Client: A tryptophan sits among charged residues on the helical face of my target, a plasmid stabilization system protein from Verrucomicrobiota. What does an antibody Fv need to bind there?

The target sequence is: MIRELLRSDYFAADFEIAYAWYWRTAGESIARRYLEAVIRSVESLQRIPGQGRPRYFSHPELADIRSWRVAPPFDAHLVFYRCSENAVLLFRLLHGRRNLPSRLLEPPSAD

The starting Fv is: VH: QVQLVQSGAEVKKPGASVKVSCKAFGYTFTDSYVHWVRQAPGQGLEWVGWIDNDSGETNYAQKFQGRVTMTRDTSISTAYMELSRLRSDDTAVYYCARRRHPSPPLPIWGQGTMVTVSS VL: DIQMTQSPSSVSASVGDRVTIACRASESVSYFLNWYQQRPGKAPQLLIYATLVLGSGVPSRFSGSGSGTDFTLTINSLQPEDFATYYCQQILTDSLTFGGGTKLEIK

Co-folded model of the target and the binder:
Amino acid sequence: MIRELLRSDYFAADFEIAYAWYWRTAGESIARRYLEAVIRSVESLQRIPGQGRPRYFSHPELADIRSWRVAPPFDAHLVFYRCSENAVLLFRLLHGRRNLPSRLLEPPSAD
Amino acid sequence: QVQLVQSGAEVKKPGASVKVSCKAFGYTFTDSYVHWVRQAPGQGLEWVGWIDNDSGETNYAQKFQGRVTMTRDTSISTAYMELSRLRSDDTAVYYCARRRHPSPPLPIWGQGTMVTVSS
Amino acid sequence: DIQMTQSPSSVSASVGDRVTIACRASESVSYFLNWYQQRPGKAPQLLIYATLVLGSGVPSRFSGSGSGTDFTLTINSLQPEDFATYYCQQILTDSLTFGGGTKLEIK
């Protein structure tokens, strides 16, 4: 059974910011490979949503969240998502750094 | 709210030129590319080219190279497409579509501008 | 140039039906494939981004699948507003190429 693959507006903005960053700093070729890696990673979650790491953040709005690394060489980036029997909801796409709970709740920013 | 508003319909003779405008509302104009896509009556979509509203850089489909010029005026948030040496098979609806810098999706389209080329 | 071939060119279906539309690229485009919906007299609208990801506000009855050269758009439980023309588009190269379209008509 193939689950629906949904995305939040925040996930879409996170991706666009990261893609633009790769384009500016490393060029179009690398940015396109980043897109490919992100899509491969989320396709994998659509098939096997349970493979991501459960995250246990104390904030109530971050309950039942999982994380999954983007495919190499972009594995410093994490897909944060929730899943149900019928859907995978892509919540955020963030570079793995300290203070993840607060960054997960912040609006996307270019930095 | 984000939208693109295009100039009105044009009727031209073969050999003339046409310049279609696309004015942006509700977003930072220089954060995006504008793509131009045309559709002849009863036919499919054909990509014409893009312009980077920030740098002014352009990329044209090979079919249109030498006949199309894309420009923009950042002070009025407007992109332009000019097609020269018009032929009857250039009769089409010409759409502008926004691509946020530098993401590839085209989520926002203008309403289209009908260009009719007839003698 | 990468050529995009859609099939069928038209399909007749009833409300509630499940419809599939195919798109084939002349060479691999990986996941770099979008789907657009165009209702009569309207501009096209993004339906699916990068093979799999639904556009903003797109109903969950739409889904995309595939990679490389073979792609499918599926509509589960067809609704009256879904009668439109559907286009695939490769986004791998700067020369963005559309498929010829598939017209979905009411039976």
């Amino acid at each position: 059974m193939i689950r629906e693959l949904l995305r939040s507006d925040y996930f879409a903005a996170d991706f666009e910011i990261a893609y633009a960053w790769y384009w500016r700093t490393a060029g179009e070729s690398i940015a396109r490979r980043y897109l490919e890696a992100v899509i491969r990673s989320v396709e994998s979650l659509q098939r096997i949503p349970g493979q991501g790491r459960p995250r246990y953040f104390s904030h109530p709005e971050l309950a039942d969240i999982r994380s999954w690394r983007v495919a190499p060489p972009f594995d410093a980036h994490l897909v944060f998502y929730r899943c149900s029997e019928n859907a995978v909801l892509l919540f955020r796409l963030l570079h793995g750094r300290r203070n993840l709970p607060s960054r997960l709740l912040e609006p996307p920013s270019a930095d | 709210q984000v939208q693109l508003v295009q100039s009105g319909a044009e009727v031209k003779k073969p050999g003339a030129s046409v310049k279609v405008s696309c004015k942006a509302f509700g977003y930072t104009f220089t954060d995006s590319y504008v793509h131009w896509v045309r559709q002849a009556p009863g036919q499919g979509l054909e990509w014409v080219g893009w312009i980077d509203n920030d740098s002014g850089e352009t990329n044209y489909a090979q079919k249109f190279q030498g006949r199309v010029t894309m420009t923009r005026d950042t002070s009025i948030s407007t992109a332009y497409m000019e097609l020269s040496r018009l032929r009857s098979d250039d009769t089409a609806v010409y759409y502008c579509a926004r691509r946020r810098h530098p993401s590839p999706p085209l989520p926002i389209w203008g309403q289209g501008t009908m260009v009719t080329v007839s003698s | 140039d990468i050529q995009m071939t859609q099939s069928p060119s038209s399909v007749s279906a009833s409300v509630g039906d499940r419809v599939t539309i195919a798109c084939r690229a002349s060479e691999s485009v990986s996941y770099f494939l979008n789907w657009y919906q165009q209702r009569p007299g309207k501009a096209p609208q993004l339906l699916i981004y990068a093979t799999l990801v639904l556009g903003s506000g797109v109903p969950s009855r739409f889904s995309g699948s595939g990679s490389g050269t073979d792609f499918t758009l599926t509509i589960n439980s067809l609704q009256p507003e879904d009668f439109a023309t559907y286009y695939c588009q490769q986004i791998l190269t700067d020369s963005l190429t559309f498929g010829g379209g598939t017209k979905l008509e009411i039976k």

Consultant: Every structure and outcome here is a computed prediction, with no experiment behind it. Numbering is sequential along each chain. Antibody residues are marked heavy-chain or light-chain, and the rest belong to the target. Each variant is compared with the baseline, the best design so far.

Client: How would binding shift with light-chain tyrosine 31 to glutamine and phenylalanine 32 to leucine?

Consultant: It would likely weaken greatly. In the baseline, light-chain Tyr31 lies against Glu36, Ile39 and Arg40 and hydrogen-bonds to Glu43, while light-chain Phe32 covers Arg32, Leu35 and Glu36. The variant has no reliable pose, so I can only infer that this helix needs one or both rings.

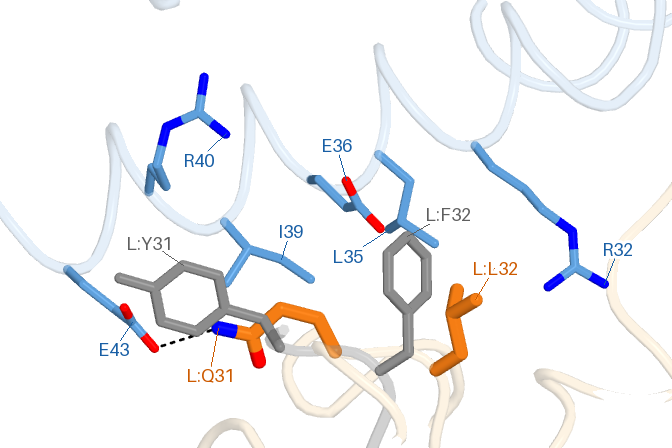
Light-chain tyrosine 31 to glutamine and phenylalanine 32 to leucine near Arg32, Glu36 and Ile39, with old side chains gray, new ones orange and target residues blue. Here and below, any dashes link polar atoms that lie close in one sampled model; the discussion ignores those that don't recur across predictions.

Client: Would light-chain tyrosine 31 to methionine and leucine 92 to tryptophan be worth keeping?

Consultant: No, predicted binding declines sharply. Light-chain Leu92 holds Arg32 through its backbone, which another residue could also do, whereas methionine cannot supply the tyrosine's ring or hydroxyl. That casts suspicion on light-chain position 31, but the variant's placement is too uncertain to check.

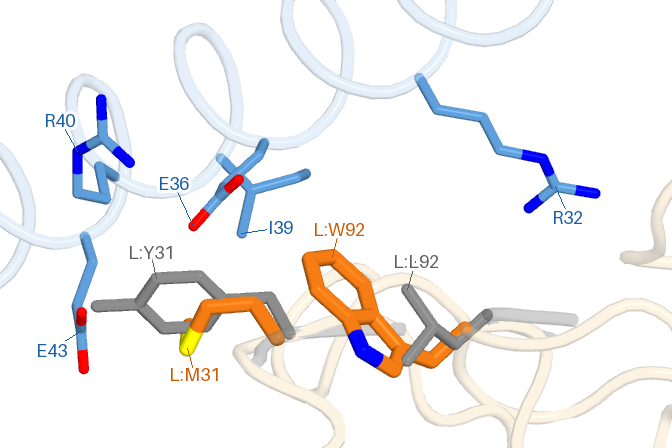
Light-chain tyrosine 31 to methionine and leucine 92 to tryptophan, laid onto the baseline pose near Arg32 and Glu43.

Client: Do light-chain valine 53 to tryptophan and leucine 54 to aspartate make a weaker binder?

Consultant: No, predicted binding is about unchanged, so the baseline stays. The valine touches only Arg7, while the tryptophan also reaches hydrophobic Phe11, Val38, Ile39 and Leu90. The aspartate turns a glancing contact with Arg7 into a salt bridge and a backbone hydrogen bond, and heavy-chain Arg99 pairs with Glu28. However, nearby light-chain residues lose contacts with Phe15, Ile39 and Leu5, which may cancel the gains.

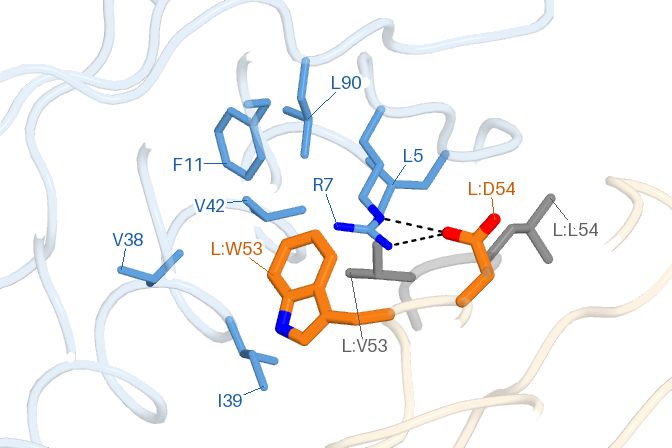
Light-chain valine 53 to tryptophan and leucine 54 to aspartate near Arg7, Phe11 and Ile39.

Client: Are heavy-chain proline 102 to tyrosine and light-chain serine 56 to glutamine bad news for binding?

Consultant: No, they are very good news in the predictions, and both enter the baseline. The proline rests on Ala20 and Trp23, and the larger tyrosine keeps both and extends to Arg24. The serine only grazes Arg7 and Asp9, and the glutamine finds no lasting partner. The tyrosine is thus the likelier cause, although the pair is never separated.

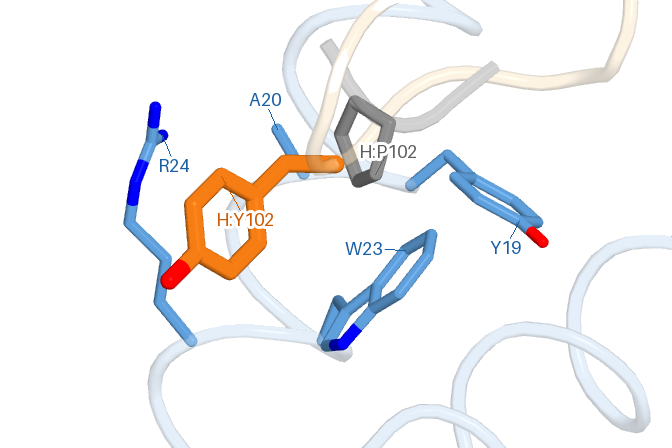
Heavy-chain proline 102 to tyrosine near Ala20, Trp23 and Arg24.

Client: Is binding preserved with heavy-chain tyrosine 102 to histidine and light-chain phenylalanine 32 to tyrosine?

Consultant: No, it is predicted to be much reduced. Histidine keeps Ala20 and Trp23 but loses Arg24. Light-chain Tyr32 retains Arg32 and Leu35, adding contact with Glu36 and a hydrogen bond to the Arg32 backbone. The smaller heavy-chain ring may be responsible, though one lost contact hardly explains so large a drop.

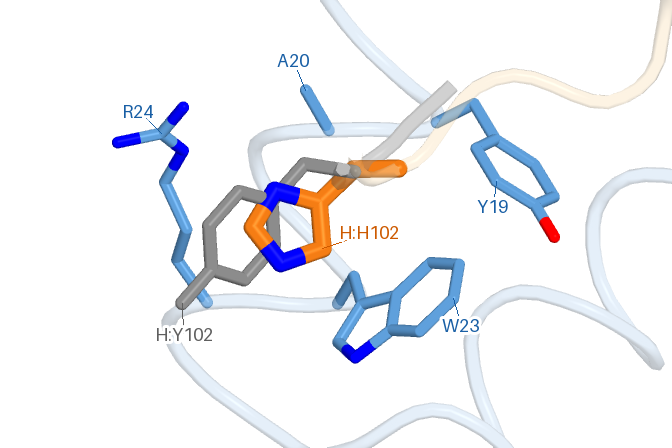
Heavy-chain tyrosine 102 to histidine near Ala20, Trp23 and Arg24.

Client: Is it true that heavy-chain arginine 99 to isoleucine and light-chain serine 30 to tyrosine would leave binding unaffected?

Consultant: No, modelled binding drops steeply. Isoleucine removes a positive charge close to Arg32, which sounds helpful, but tyrosine puts a bulky ring where a small serine hydrogen-bonds to Glu36. With no dependable pose, I cannot say which mutation does the damage.

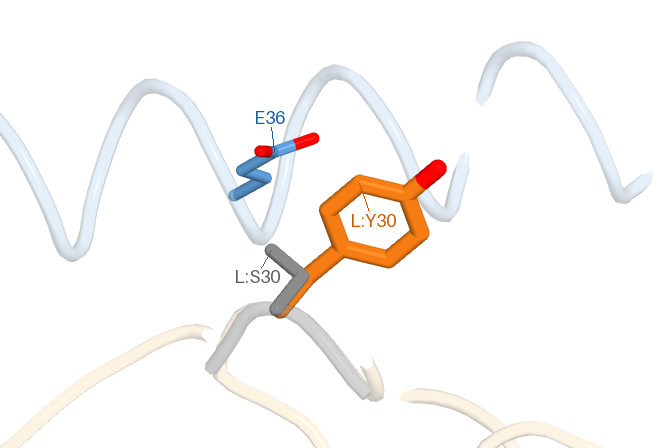
Light-chain serine 30 to tyrosine, laid onto the baseline pose beside Glu36.

Client: How would binding shift with heavy-chain proline 104 to methionine and light-chain valine 53 to glutamate?

Consultant: It would likely weaken a great deal. The proline sits against Tyr19 and the valine against Arg7, while the variant cannot be placed with confidence. Glutamate might pair with Arg7, but it also brings charge near the hydrophobic patch around Phe11, a plausible penalty.

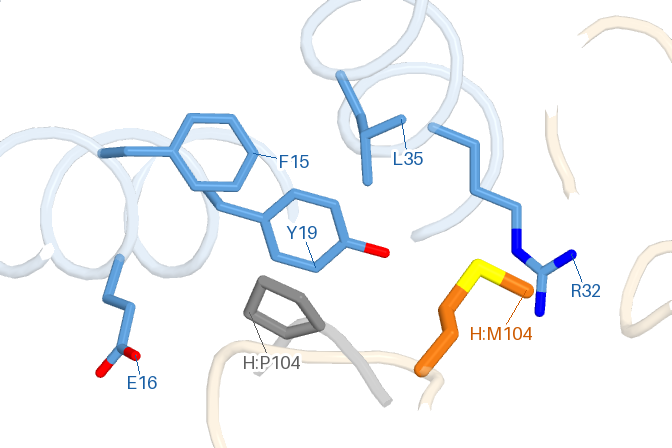
Heavy-chain proline 104 to methionine, laid onto the baseline pose near Tyr19 and Leu35.

Client: Would heavy-chain proline 104 to arginine and light-chain phenylalanine 32 to tyrosine be worth keeping?

Consultant: Not especially; predicted binding barely changes. The arginine trades Tyr19 for Trp23 and a salt bridge with Glu28, but approaches the like-charged Arg32. The tyrosine adds a hydrogen bond to the Arg32 backbone. The pose shifts, bringing light-chain Val53 onto Ala12 and Phe15 while light-chain Tyr31 loses its bond to Glu43, among other exchanges that seem to balance.

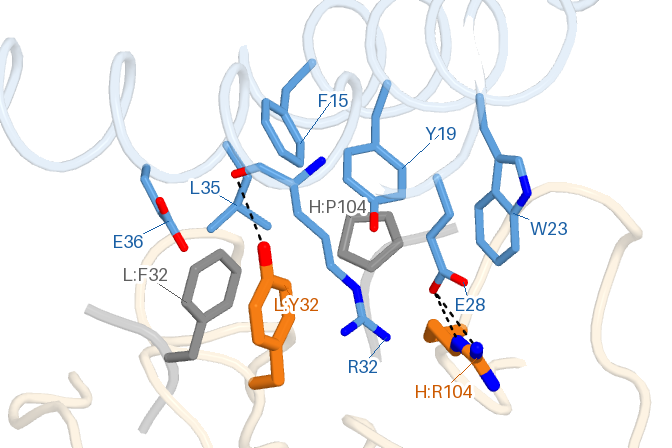
Heavy-chain proline 104 to arginine and light-chain phenylalanine 32 to tyrosine near Tyr19, Trp23, Glu28 and Arg32.

Client: Do light-chain valine 53 to phenylalanine and leucine 92 to tryptophan make a weaker binder?

Consultant: No, a much stronger one by prediction, and both join the baseline. Phenylalanine keeps Arg7 and adds Phe11 and Ile39, although light-chain Ala50 lets go of Ile39. Tryptophan retains the backbone hydrogen bond to Arg32 and now also lies against that residue. Either ring could help by burying more surface. The tryptophan's presence here also suggests that methionine is the problem in their earlier pairing.

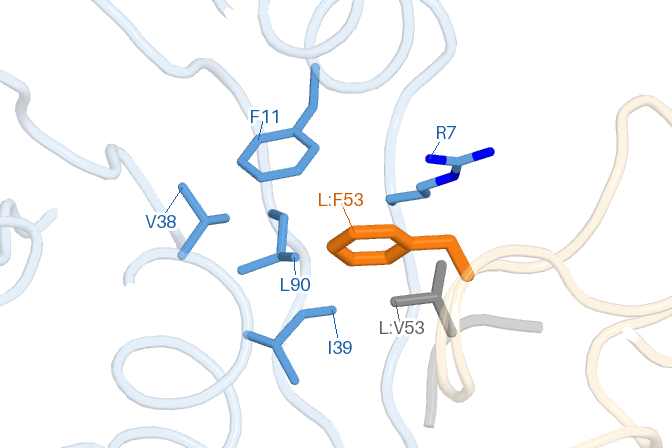
Light-chain valine 53 to phenylalanine near Arg7, Phe11 and Ile39.

Client: Are heavy-chain proline 105 to arginine and light-chain leucine 54 to glutamine bad news?

Consultant: No, they are good news for predicted binding, and both are carried forward. The proline has no stable partner, whereas arginine forms a salt bridge with Glu16, a plausible source of the gain. Glutamine keeps the backbone hydrogen bond to Arg7 that the leucine makes in this baseline. Light-chain Gly55 gains another, light-chain Phe32 reaches Tyr19, and light-chain Phe53 exchanges Arg7 for Phe15.

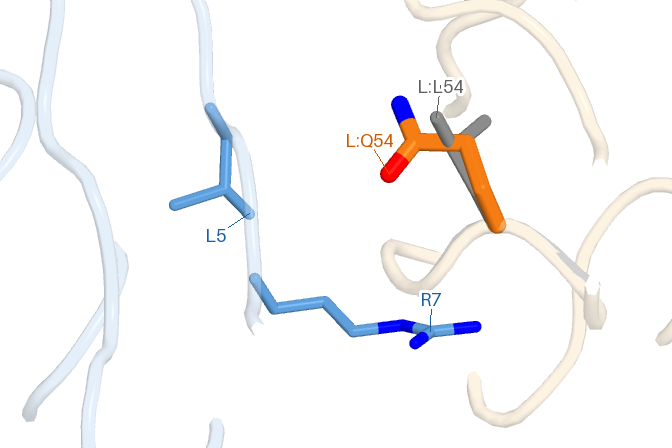
Light-chain leucine 54 to glutamine near Leu5 and Arg7.

Client: Is binding preserved with light-chain phenylalanine 32 to tyrosine and glycine 55 to glutamine?

Consultant: Yes, essentially preserved in the model, and the baseline stands. Tyrosine keeps the ring's contacts and adds a hydrogen bond to Tyr19. Glutamine binds Arg7 through its backbone just as glycine does, and light-chain Gln56 now touches Asp9. The new polar contacts may only repay the cost of displacing water.

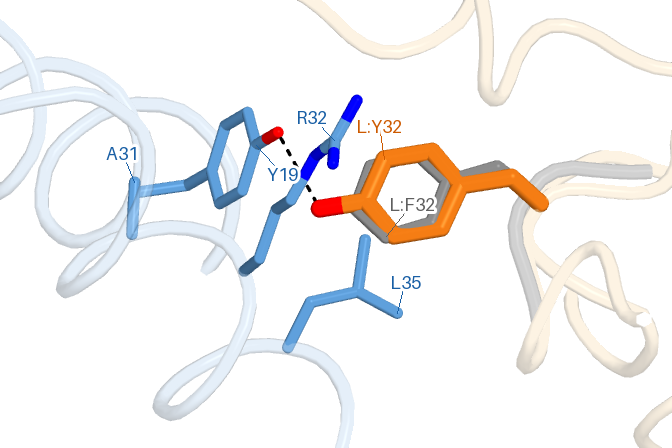
Light-chain phenylalanine 32 to tyrosine near Tyr19, Arg32 and Leu35.

Client: Is it true that heavy-chain serine 103 to glutamine and light-chain phenylalanine 32 to glutamate would leave binding unaffected?

Consultant: No, binding is expected to drop. Glutamate gains a salt bridge with Arg32 but gives up Tyr19 and Leu35, and the heavy-chain hydrogen bond to Glu16 moves to that residue's backbone. Light-chain Ser30 also loses its bond to Glu36, and light-chain Tyr31 leaves Arg40. A charge pair seems a poor substitute for the ring's packing, though either mutation may contribute.

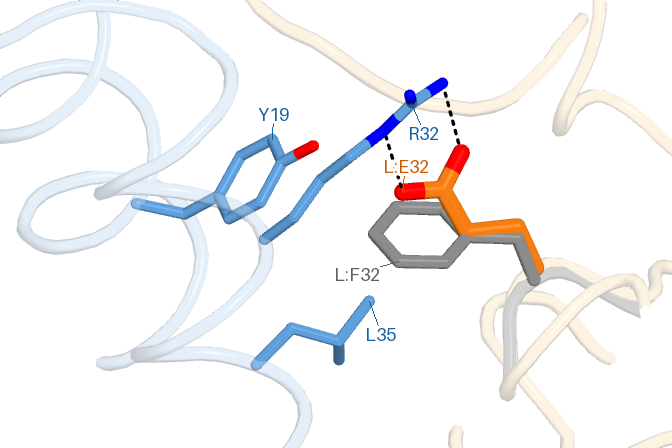
Light-chain phenylalanine 32 to glutamate near Tyr19, Arg32 and Leu35.

Client: How would binding shift with heavy-chain arginine 105 to alanine and light-chain tyrosine 31 to tryptophan?

Consultant: It is predicted to weaken. Alanine forfeits the Glu16 salt bridge, while tryptophan covers Glu36, Ile39 and Arg40 as tyrosine does. The missing bridge is the simplest explanation, but light-chain Leu52 also loses Val42, so the larger ring may carry a cost.

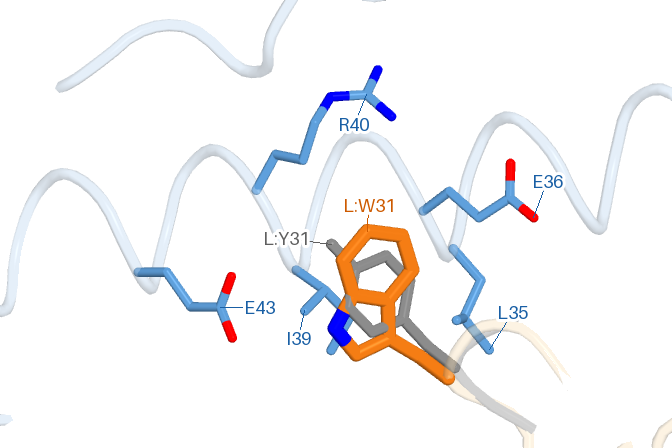
Light-chain tyrosine 31 to tryptophan near Glu36, Ile39 and Arg40.

Client: Would heavy-chain arginine 100 to tyrosine and tyrosine 102 to leucine be worth keeping?

Consultant: No, computed binding declines. Heavy-chain position 100 only brushes Glu16 with either side chain. The leucine keeps Trp23 but loses Ala20 and Arg24, and light-chain Phe32 slips off Tyr19. This again suggests that tyrosine's reach along the helix matters.

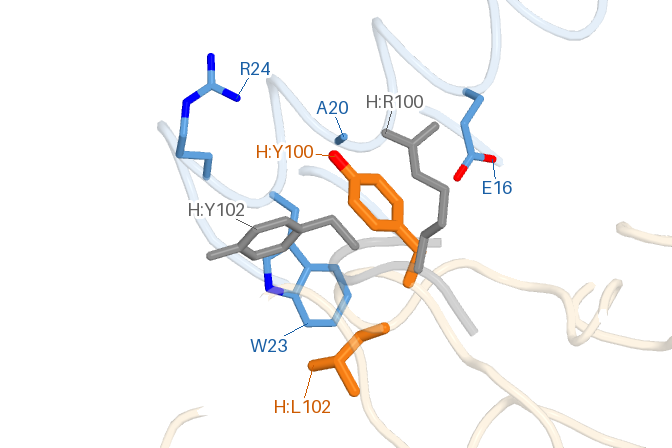
Heavy-chain arginine 100 to tyrosine and tyrosine 102 to leucine near Glu16, Ala20, Trp23 and Arg24.

Client: Do light-chain phenylalanine 32 to tyrosine and tryptophan 92 to tyrosine make a weaker binder?

Consultant: No, predicted binding is about the same, and neither is adopted. Both rings keep the existing contacts, with light-chain Tyr32 adding a hydrogen bond to Tyr19 and light-chain Tyr92 adding one to Arg32. Aromatic packing appears to count for more here than extra hydroxyls.

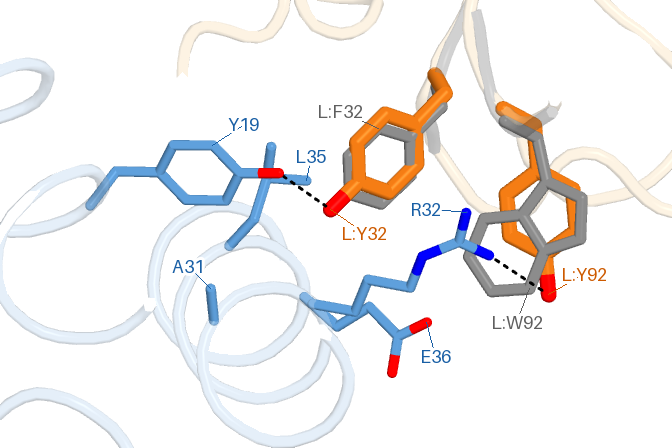
Light-chain phenylalanine 32 to tyrosine and tryptophan 92 to tyrosine near Tyr19, Arg32 and Leu35.

Client: Which design comes out best overall?

Consultant: The one carrying heavy-chain Tyr102 and Arg105 with light-chain Phe53, Gln54, Gln56 and Trp92. It is predicted to bind far better than the start, and its interface is modelled with confidence.

Its sequence is: VH: QVQLVQSGAEVKKPGASVKVSCKAFGYTFTDSYVHWVRQAPGQGLEWVGWIDNDSGETNYAQKFQGRVTMTRDTSISTAYMELSRLRSDDTAVYYCARRRHYSPRLPIWGQGTMVTVSS VL: DIQMTQSPSSVSASVGDRVTIACRASESVSYFLNWYQQRPGKAPQLLIYATLFQGQGVPSRFSGSGSGTDFTLTINSLQPEDFATYYCQQIWTDSLTFGGGTKLEIK

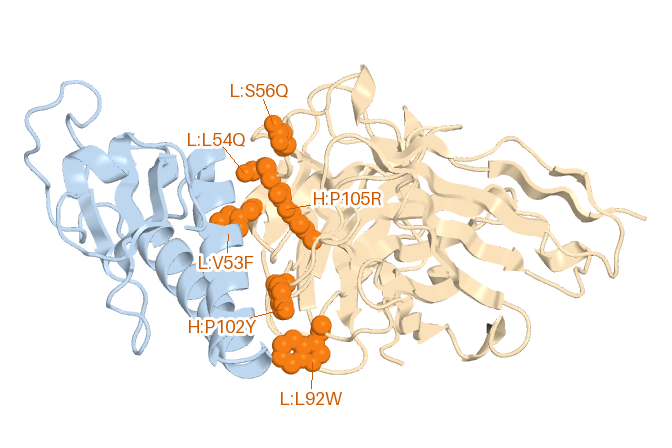
The whole final complex, with the target pale blue, the binder pale orange and side chains that differ from the start as orange spheres.

Client: What does this target want from a binder?

Consultant: The predictions favor aromatic rings spread across its helices, although paired mutations leave individual credit uncertain. Heavy-chain Tyr102 spans Ala20, Trp23 and Arg24. Light-chain Phe53 fills the hydrophobic patch of Leu5, Phe11, Phe15, Ile39 and Val42, and light-chain Tyr31 covers Glu36, Ile39 and Arg40. Rings at light-chain positions 32 and 92 lie against Arg32, and tyrosines serve about equally well there.

Around those rings, they favor a positive heavy-chain residue 105 for Glu16, a small hydrogen-bonding light-chain residue 30 for Glu36, and backbone bonds from light-chain positions 54 and 55 to Arg7. They argue against giving up the rings at light-chain positions 31 and 32, shrinking heavy-chain residue 102, or making light-chain residue 53 acidic. Above all, they discourage adding a salt bridge or hydrogen bond at the expense of existing packing.